# A nanobody against a YcfA-like protein

The starting design is a 114-residue nanobody that sits across helices and a neighbouring loop of its target, a YcfA-like protein.

Starting design: DVQLQESGGGLVQAGGSLRLSCAASGSGVKIYIMGWWRQAPGKEREFVARIFGSSDTYLADSVKGRFTISIDSAENTLALQMNRLKPEDTAVYYCFAVSRPLYWGQGTQVTVSS

Target: MSRLPTLSGRELVSILQRLGYAVVRQRGSHMRLRHPTDPSRKPTTVPDHRELKPGTLHAILRDAALTVEQLREML

This is the structural model for those sequences.
């Protein structure tokens, strides 16, 4: 069981883009991402914060069907 | 950059099996996810399956229980074992590799006759 990493919203968006997500719009400090090809990876919103709160990160990982371990492999 | 080449398509009778392969070549890009799309004439592309690493798989409901996806990570060779094929599985099957950018193969035709 991997400990939850600390990362910014922009770092997480970069990781999601390497998983195939596309940024489909940005409204203020929030970036909306969709995965065009993988139905297990649901749309998600990533705030452009210097440090993502743990609850927000967990919610995004659930949307993206990513485990913490998989996230760490991509850091 | 990455180049993907599908193989193993063909004509098969309903109830039969086929094994598709996708060879990845190129260097300098880490590939975390590979998978398959398909497109039948006159229809939109349909997600079939993907694998993250060597064991985290997801298959579309329409093929779950009949298709199996696997990867030889040492050779970057993706396979799709398709069992109990139906005429509705007839399509061009495309390999894809998820990276930045997304890479696609040229497609291989699978035709299932009744």
């Amino acid at each position: 069981m991997s400990r939850l990493p600390t990362l910014s919203g922009r770092e997480l968006v970069s990781i999601l883009q390497r998983l195939g997500y596309a940024v489909v719009r940005q409204r203020g400090s929030h970036m909306r991402l969709r995965h065009p090809t993988d139905p297990s990876r649901k749309p998600t919103t990533v705030p452009d914060h210097r440090e993502l709160k743990p609850g927000t990160l967990h919610a995004i990982l659930r949307d993206a069907a990513l485990t913490v371990e998989q996230l760490r492999e991509m850091l | 950059d990455v180049q993907l080449q599908e193989s193993g398509g063909g004509l098969v009778q309903a109830g039969g099996s086929l094994r598709l392969s996708c060879a990845a070549s190129g260097s300098g890009v880490k590939i975390y996810i590979m998978g398959w799309w398909r497109q039948a004439p006159g229809k939109e592309r349909e997600f079939v399956a993907r694998i993250f690493g060597s064991s985290d798989t997801y298959l579309a409901d329409s093929v779950k229980g009949r298709f199996t996806i696997s990867i030889d990570s040492a050779e970057n060779t993706l396979a799709l074992q398709m069992n109990r094929l139906k005429p509705e599985d007839t399509a061009v099957y495309y390999c894809f590799a998820v990276s930045r950018p997304l890479y696609w193969g040229q497609g291989t035709q699978v035709t299932v006759s009744s």

Residues are numbered sequentially along each chain, not by an antibody scheme. All structures and binding outcomes here are computed, not measured.

On the helical side, binder Phe52 lies against target Leu19, Leu66, Gln70 and Met74, while binder Asp56 hydrogen-bonds to Gln70. Binder Tyr32 rests on target Met74, binder Ile33 and Val98 meet target Leu19, and binder Arg100 reaches target Gln17 and Arg18.

Along the loop, binder Trp37, Phe47 and Tyr58 cover target Thr37 through Ser40. Binder Arg50 forms a salt bridge with target Asp38 and a hydrogen bond with Ser40, close to the target's positively charged Arg41.

Each round makes substitutions in the template, the best design so far, and is judged against it.

## CDR2 and nearby loops

Q: In round 1, does Phe52→Trp with Leu102→Tyr improve or worsen binding?

A: The pair improves predicted binding, and both substitutions enter the template. Trp52 keeps the contacts with target Leu19, Leu66, Gln70 and Met74 and adds a hydrogen bond to Glu73, which a phenyl ring cannot donate. Binder position 102, in CDR3, has no lasting contact before or after, and binder Ile33 loses its hold on Leu19. Tryptophan seems the likelier contributor, but this round cannot separate the two.

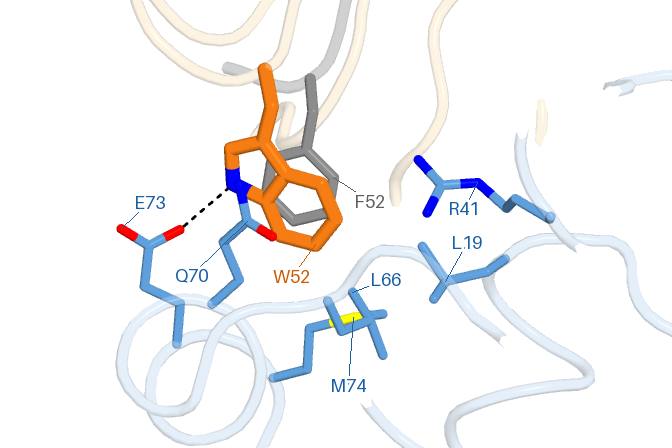
Phe52→Trp, with the old side chain gray, the new one orange, and target residues including Leu19, Leu66, Gln70, Glu73 and Met74 blue. Here and below, any dashes link polar atoms that lie close in one sampled model; the text goes by what most predictions agree on, which may be fewer bonds.

Q: Is Asp56→Thr, in round 2, a good or bad idea for binding?

A: A bad idea; predicted binding drops sharply, and Asp56 stays. Aspartate hydrogen-bonds to target Gln70, whereas the threonine variant cannot be placed reliably on the target. A neutral, branched side chain may be a poor stand-in for the carboxylate.

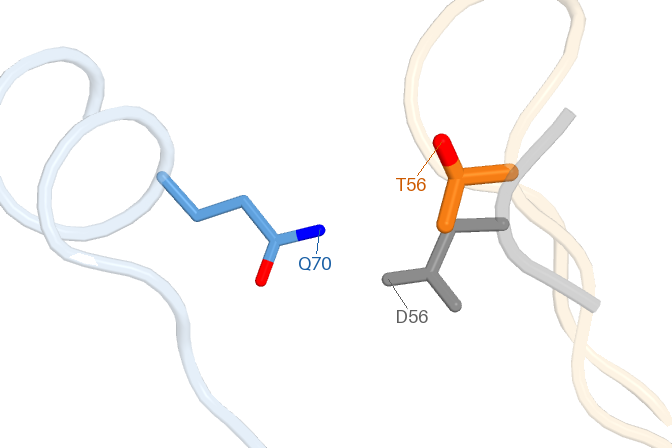
Asp56→Thr beside target Gln70.

Q: True or false for round 3: Tyr58→Leu favors binding relative to the template.

A: False; it is predicted to disfavor binding strongly and is dropped. Tyr58 lies against target Pro39 and Ser40, and with leucine no dependable binding arrangement emerges. Aromatic rings often stack well on proline, so hydrophobicity alone may not suffice here.

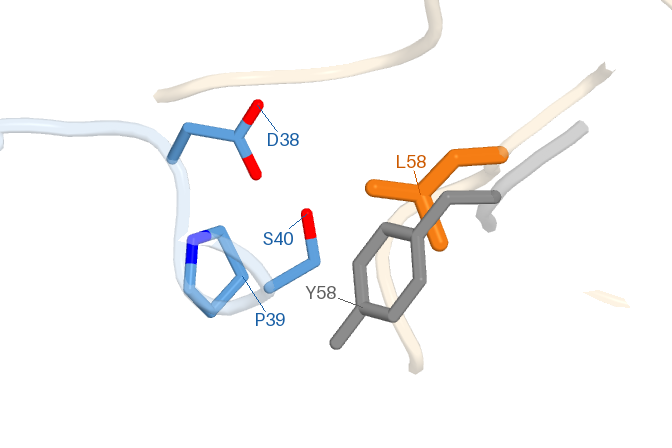
Tyr58→Leu beside target Asp38, Pro39 and Ser40.

Q: Is binding enhanced by Tyr32→Thr in round 4?

A: No, modelled binding is greatly diminished, and Tyr32 remains. In the template this CDR1 ring covers target Glu73 and Met74. The variant's position is uncertain, but threonine is plausibly too short to span that surface.

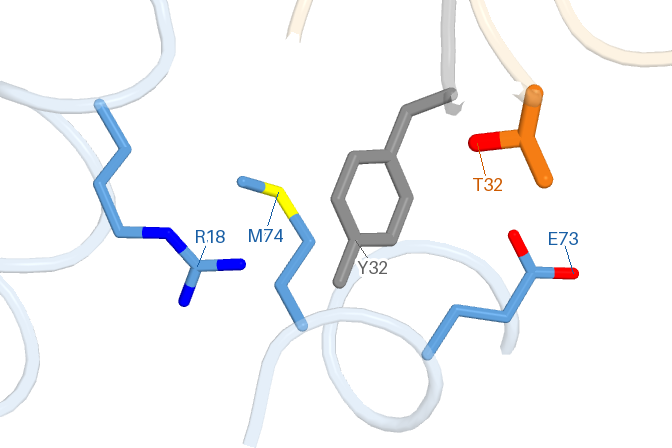
Tyr32→Thr near target Arg18, Glu73 and Met74.

Q: How does round 5, Trp52→Leu with Tyr58→Thr, alter recognition of the target?

A: Predicted recognition becomes much worse, so neither is kept. The pair removes one ring from the target's helical patch, along with its bond to Glu73, and another from target Pro39 and Ser40. No trustworthy complex results, and the loss cannot be apportioned between them.

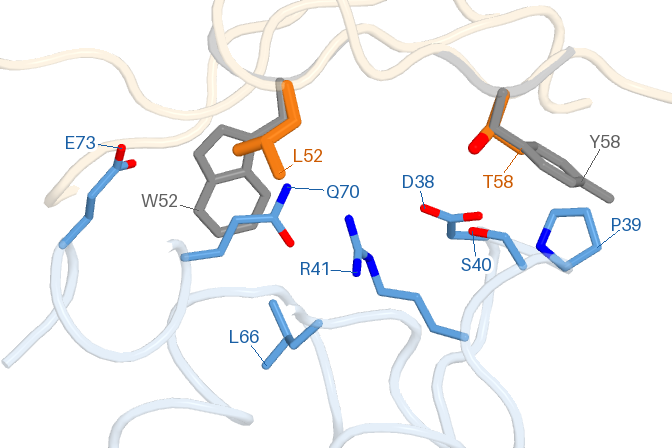
Trp52→Leu and Tyr58→Thr laid onto the template's pose, with target residues including Pro39, Ser40, Leu66 and Glu73.

Q: Say whether Arg50→Tyr with Trp52→Ser hurts or helps binding in round 6.

A: It hurts badly in the prediction, and the template stands. Tyrosine cannot reproduce the salt bridge from Arg50 to target Asp38, and serine offers little of tryptophan's surface to target Leu66 and Met74. Either loss could explain why the variant finds no convincing fit.

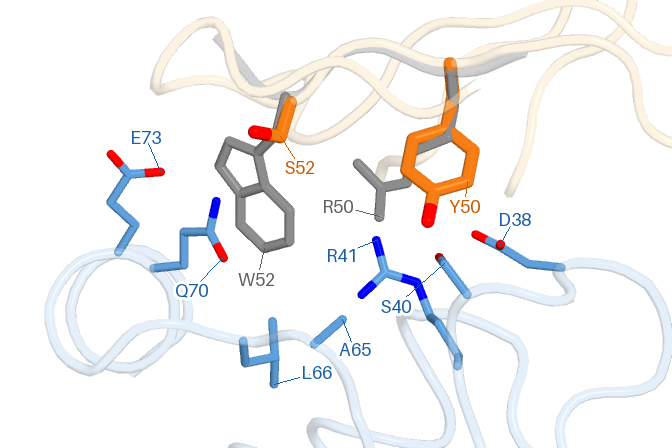
Arg50→Tyr and Trp52→Ser laid onto the template's pose, with target residues including Asp38, Arg41, Leu66 and Glu73.

Q: Does Asp56→His improve or worsen binding in round 7?

A: It greatly worsens computed binding and is discarded. Histidine can form hydrogen bonds, but the complex is too uncertain to show whether one reaches target Gln70. Since threonine also fares poorly, aspartate's particular shape or charge probably matters.

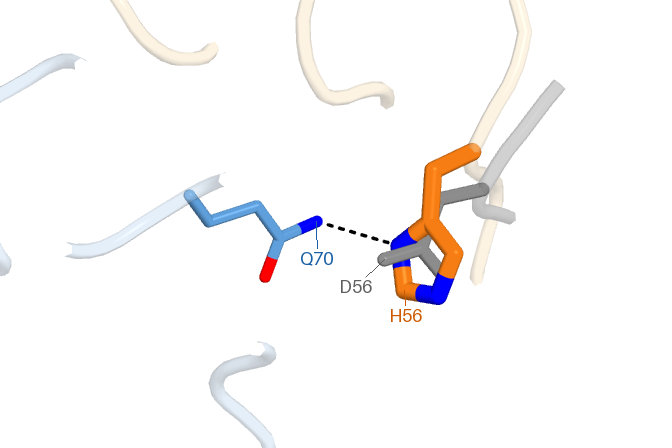
Asp56→His beside target Gln70.

Q: Round 8 brings Tyr32→Gln: good idea or bad for binding?

A: Bad; expected binding falls steeply, and tyrosine is retained. Glutamine reaches further than threonine, yet it too leaves the binder without a clear placement. This suggests that target Glu73 and Met74 suit a broad ring better than a flexible polar chain.

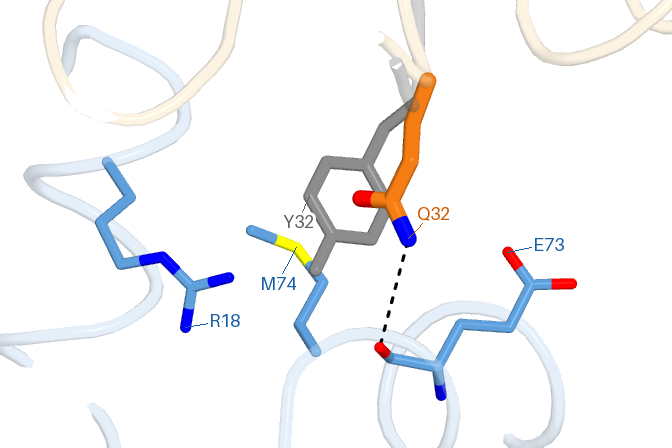
Tyr32→Gln near target Arg18, Glu73 and Met74.

Q: True or false: in round 9, Arg50→Ser with Tyr58→Gly favors binding.

A: False; predicted binding is far weaker, and both are rejected. Arg50 and Tyr58 together hold target Asp38, Pro39 and Ser40. Removing the charge and the ring probably loosens that grip, and glycine may add flexibility, though no reliable structure shows which matters more.

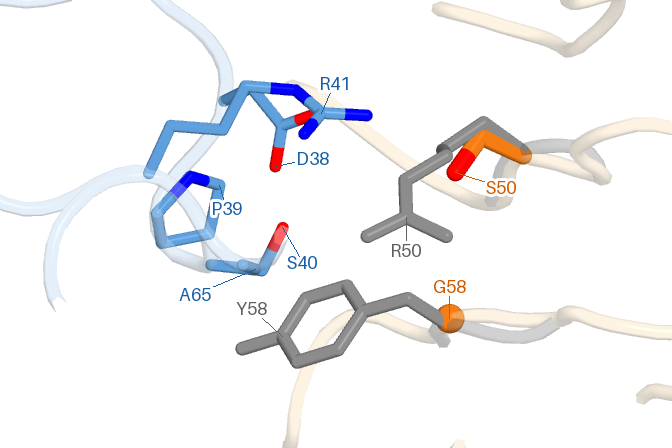
Arg50→Ser and Tyr58→Gly laid onto the template's pose, with target Asp38, Pro39, Ser40, Arg41 and Ala65.

## The surface around target Met74

Q: Does Tyr32→Trp enhance binding in round 10?

A: No, predicted binding is essentially unaltered, so the template keeps tyrosine. Tryptophan still lies against target Met74 and exchanges the surface contact with target Glu73 for a hydrogen bond to its backbone. Another large aromatic ring apparently serves about equally well.

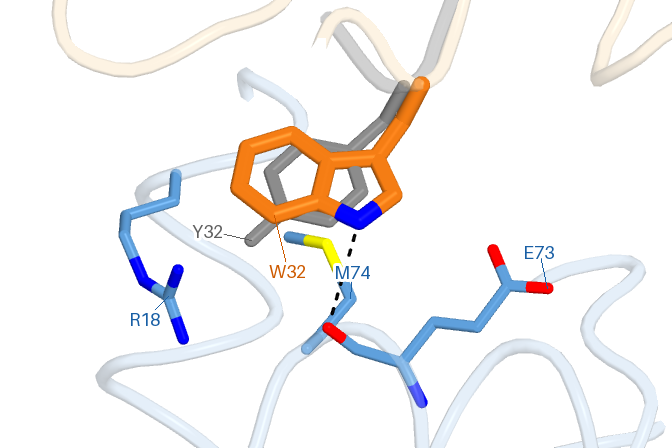
Tyr32→Trp near target Arg18, Glu73 and Met74.

Q: How does Trp52→Leu alone alter recognition in round 11?

A: Modelled recognition worsens greatly, and Trp52 stays. Tryptophan spans target Leu19, Leu66, Gln70 and Met74 and bonds to Glu73, while leucine yields no credible complex. It probably covers too little surface, and its side chain cannot hydrogen-bond. This half of round 5 is thus enough for a large loss.

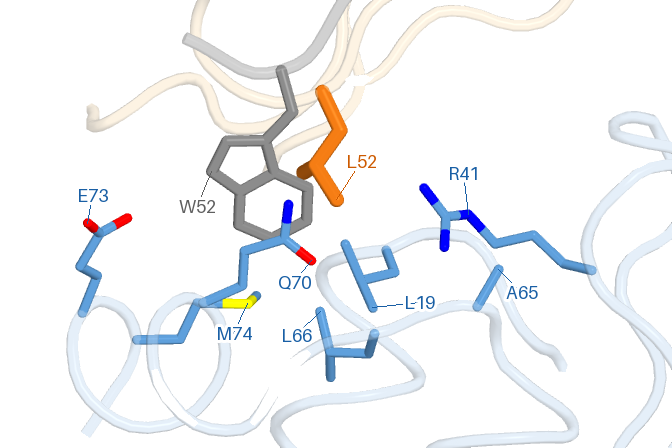
Trp52→Leu among target residues including Leu19, Leu66, Gln70, Glu73 and Met74.

Q: Say whether round 12, Tyr32→Phe with Val98→Phe, hurts or helps binding.

A: Neither, by the prediction, and the pair is not carried forward. Phe32 keeps target Glu73 but loses Met74. In CDR3, where Val98 only grazes target Arg18, Phe98 meets Arg18, Leu19 and Met74. Binder Arg100 also gains contact with Met74 and a hydrogen bond to the Glu73 backbone. The substitutions may offset each other or each do little; the added contacts bring no evident benefit.

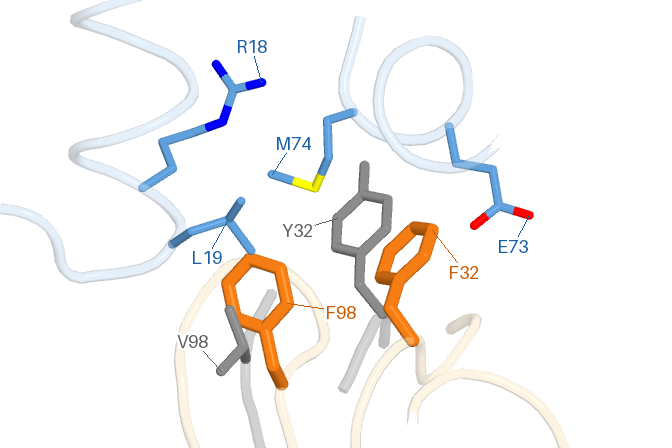
Tyr32→Phe and Val98→Phe with target Arg18, Leu19, Glu73 and Met74.

## CDR1, CDR3 and the adjoining helical patch

Q: Does Ile33→Gln improve or worsen binding in round 13?

A: Neither; it looks neutral in the model, and Ile33 remains. Isoleucine only brushes target Leu19 and Arg41, whereas glutamine hydrogen-bonds to Arg41. Elsewhere, binder Arg45 gains contact with target Thr37, binder Arg50 settles against Arg41, and the binder's Ser99 backbone bonds to target Arg18. Against that, binder Trp52 and Tyr58 lose target Leu19 and Pro39, respectively. Gains and losses may simply balance.

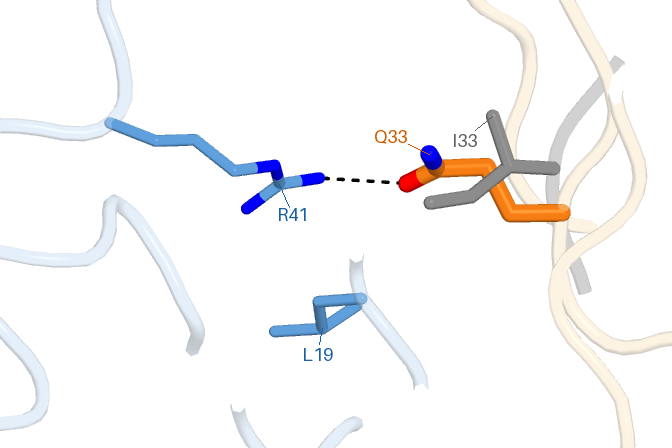
Ile33→Gln beside target Leu19 and Arg41.

Q: Is Pro101→Asp a good or bad idea for binding in round 14?

A: A good idea; predicted affinity rises, and Asp101 joins the template. Proline at this CDR3 position has no persistent contact, and aspartate only just reaches target Arg18. However, binder Arg100 no longer holds its positive charge close to Arg18. The other contact shifts match those of the neutral round 13, so they are unlikely to explain the gain alone. Eased charge repulsion is a reasonable inference, perhaps helped by freeing the loop from proline.

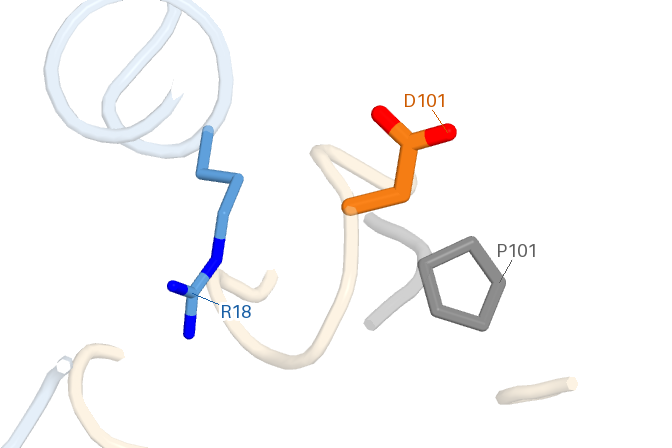
Pro101→Asp near target Arg18.

Q: True or false for round 15: Tyr32→His favors binding.

A: False; it is expected to disfavor binding and is not adopted. In this template Tyr32 rests on target Glu73 and Met74 and hydrogen-bonds to the Glu73 backbone. Histidine keeps both surface contacts but bonds to target Arg18 instead. Its smaller, more polar ring seems a partial substitute, consistent with a milder loss than threonine or glutamine produces.

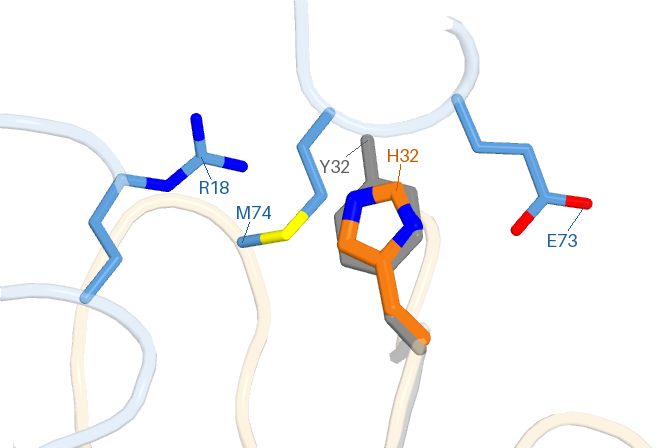
Tyr32→His near target Arg18, Glu73 and Met74.

Q: Is binding enhanced by Trp52→Phe in round 16?

A: No, predicted binding is diminished, and tryptophan is retained. Phenylalanine keeps target Gln70 and Met74 but loses Leu66 and Glu73, including the hydrogen bond, although binder Tyr58 regains target Pro39. Because binder Tyr102 stays in place, this reversal isolates a benefit of Trp52 that round 1 only suggests.

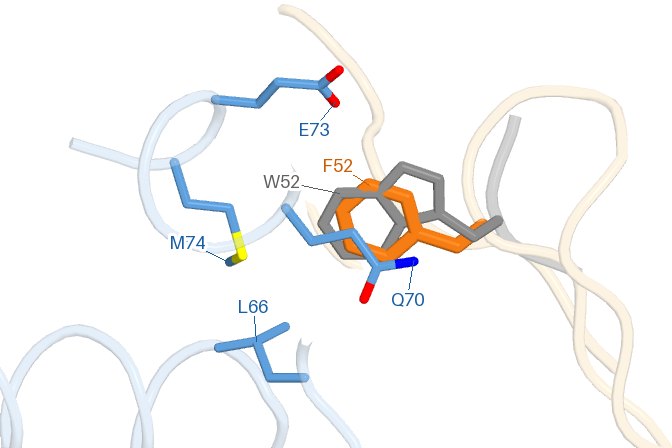
Trp52→Phe with target Leu66, Gln70, Glu73 and Met74.

Q: How does Ile33→Glu alter recognition in round 17?

A: Predicted recognition improves greatly, and Glu33 enters the template. Glancing contacts with target Leu19 and Arg41 give way to a salt bridge with Arg41. The similarly shaped glutamine reaches that arginine without benefit, albeit in an earlier template, so charge is the likely difference. The carboxylate may also soften repulsion between target Arg41 and binder Arg50.

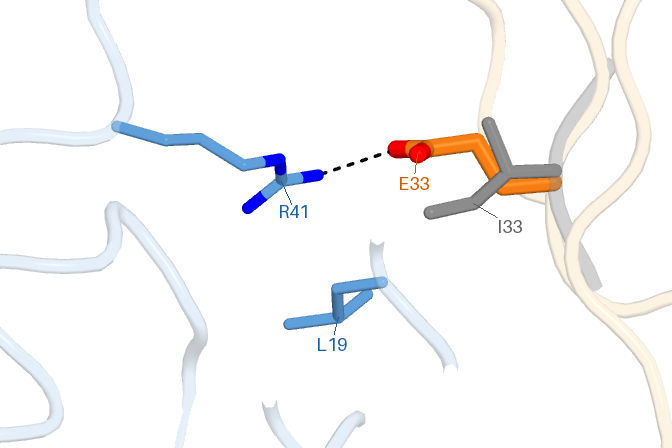
Ile33→Glu beside target Leu19 and Arg41.

## The whole interface

The best design carries Ile33→Glu, Phe52→Trp, Pro101→Asp and Leu102→Tyr. It is predicted to bind far better than the start, and its interface is modelled with confidence.

Final design: DVQLQESGGGLVQAGGSLRLSCAASGSGVKIYEMGWWRQAPGKEREFVARIWGSSDTYLADSVKGRFTISIDSAENTLALQMNRLKPEDTAVYYCFAVSRDYYWGQGTQVTVSS

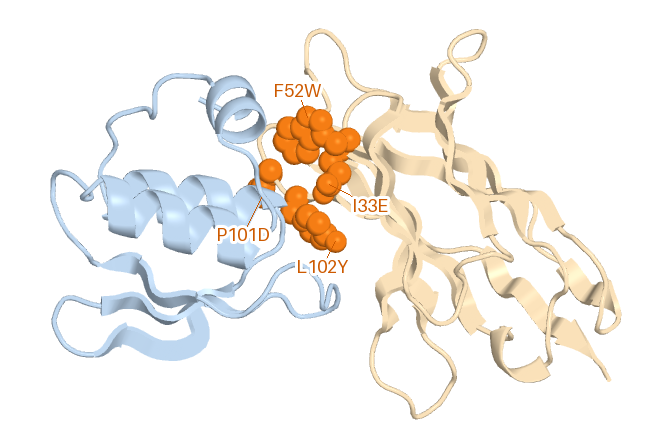
The final complex, with the target pale blue, the binder pale orange, and side chains that differ from the start as orange spheres.

On the target's helices, the predictions favor large aromatic side chains. Tryptophan is the best residue tried at binder position 52, covering target Leu66, Gln70 and Met74 while bonding to Glu73. Binder position 32 accepts tyrosine or tryptophan, and position 56 favors aspartate opposite target Gln70.

Along the target's loop, they favor complementary charges: binder Glu33 against target Arg41, and binder Arg50 against target Asp38, though Arg50 is only ever replaced alongside another residue. Binder Tyr58 is worth keeping over target Ser40. The binder's framework residues Trp37, Arg45 and Phe47 cover target Pro36 through Pro39, but their importance is untested.

Near target Arg18, the predictions favor aspartate over proline at binder position 101. Binder Tyr102 ends up against target Arg18, Leu19 and Gly20, although its own contribution is never isolated.

They argue against shrinking the rings at binder positions 52 and 58, putting threonine, glutamine or histidine at 32, or exchanging Asp56 for threonine or histidine. Extra contacts alone need not raise predicted affinity, and the clearest single gain comes from placing a negative charge beside a target arginine.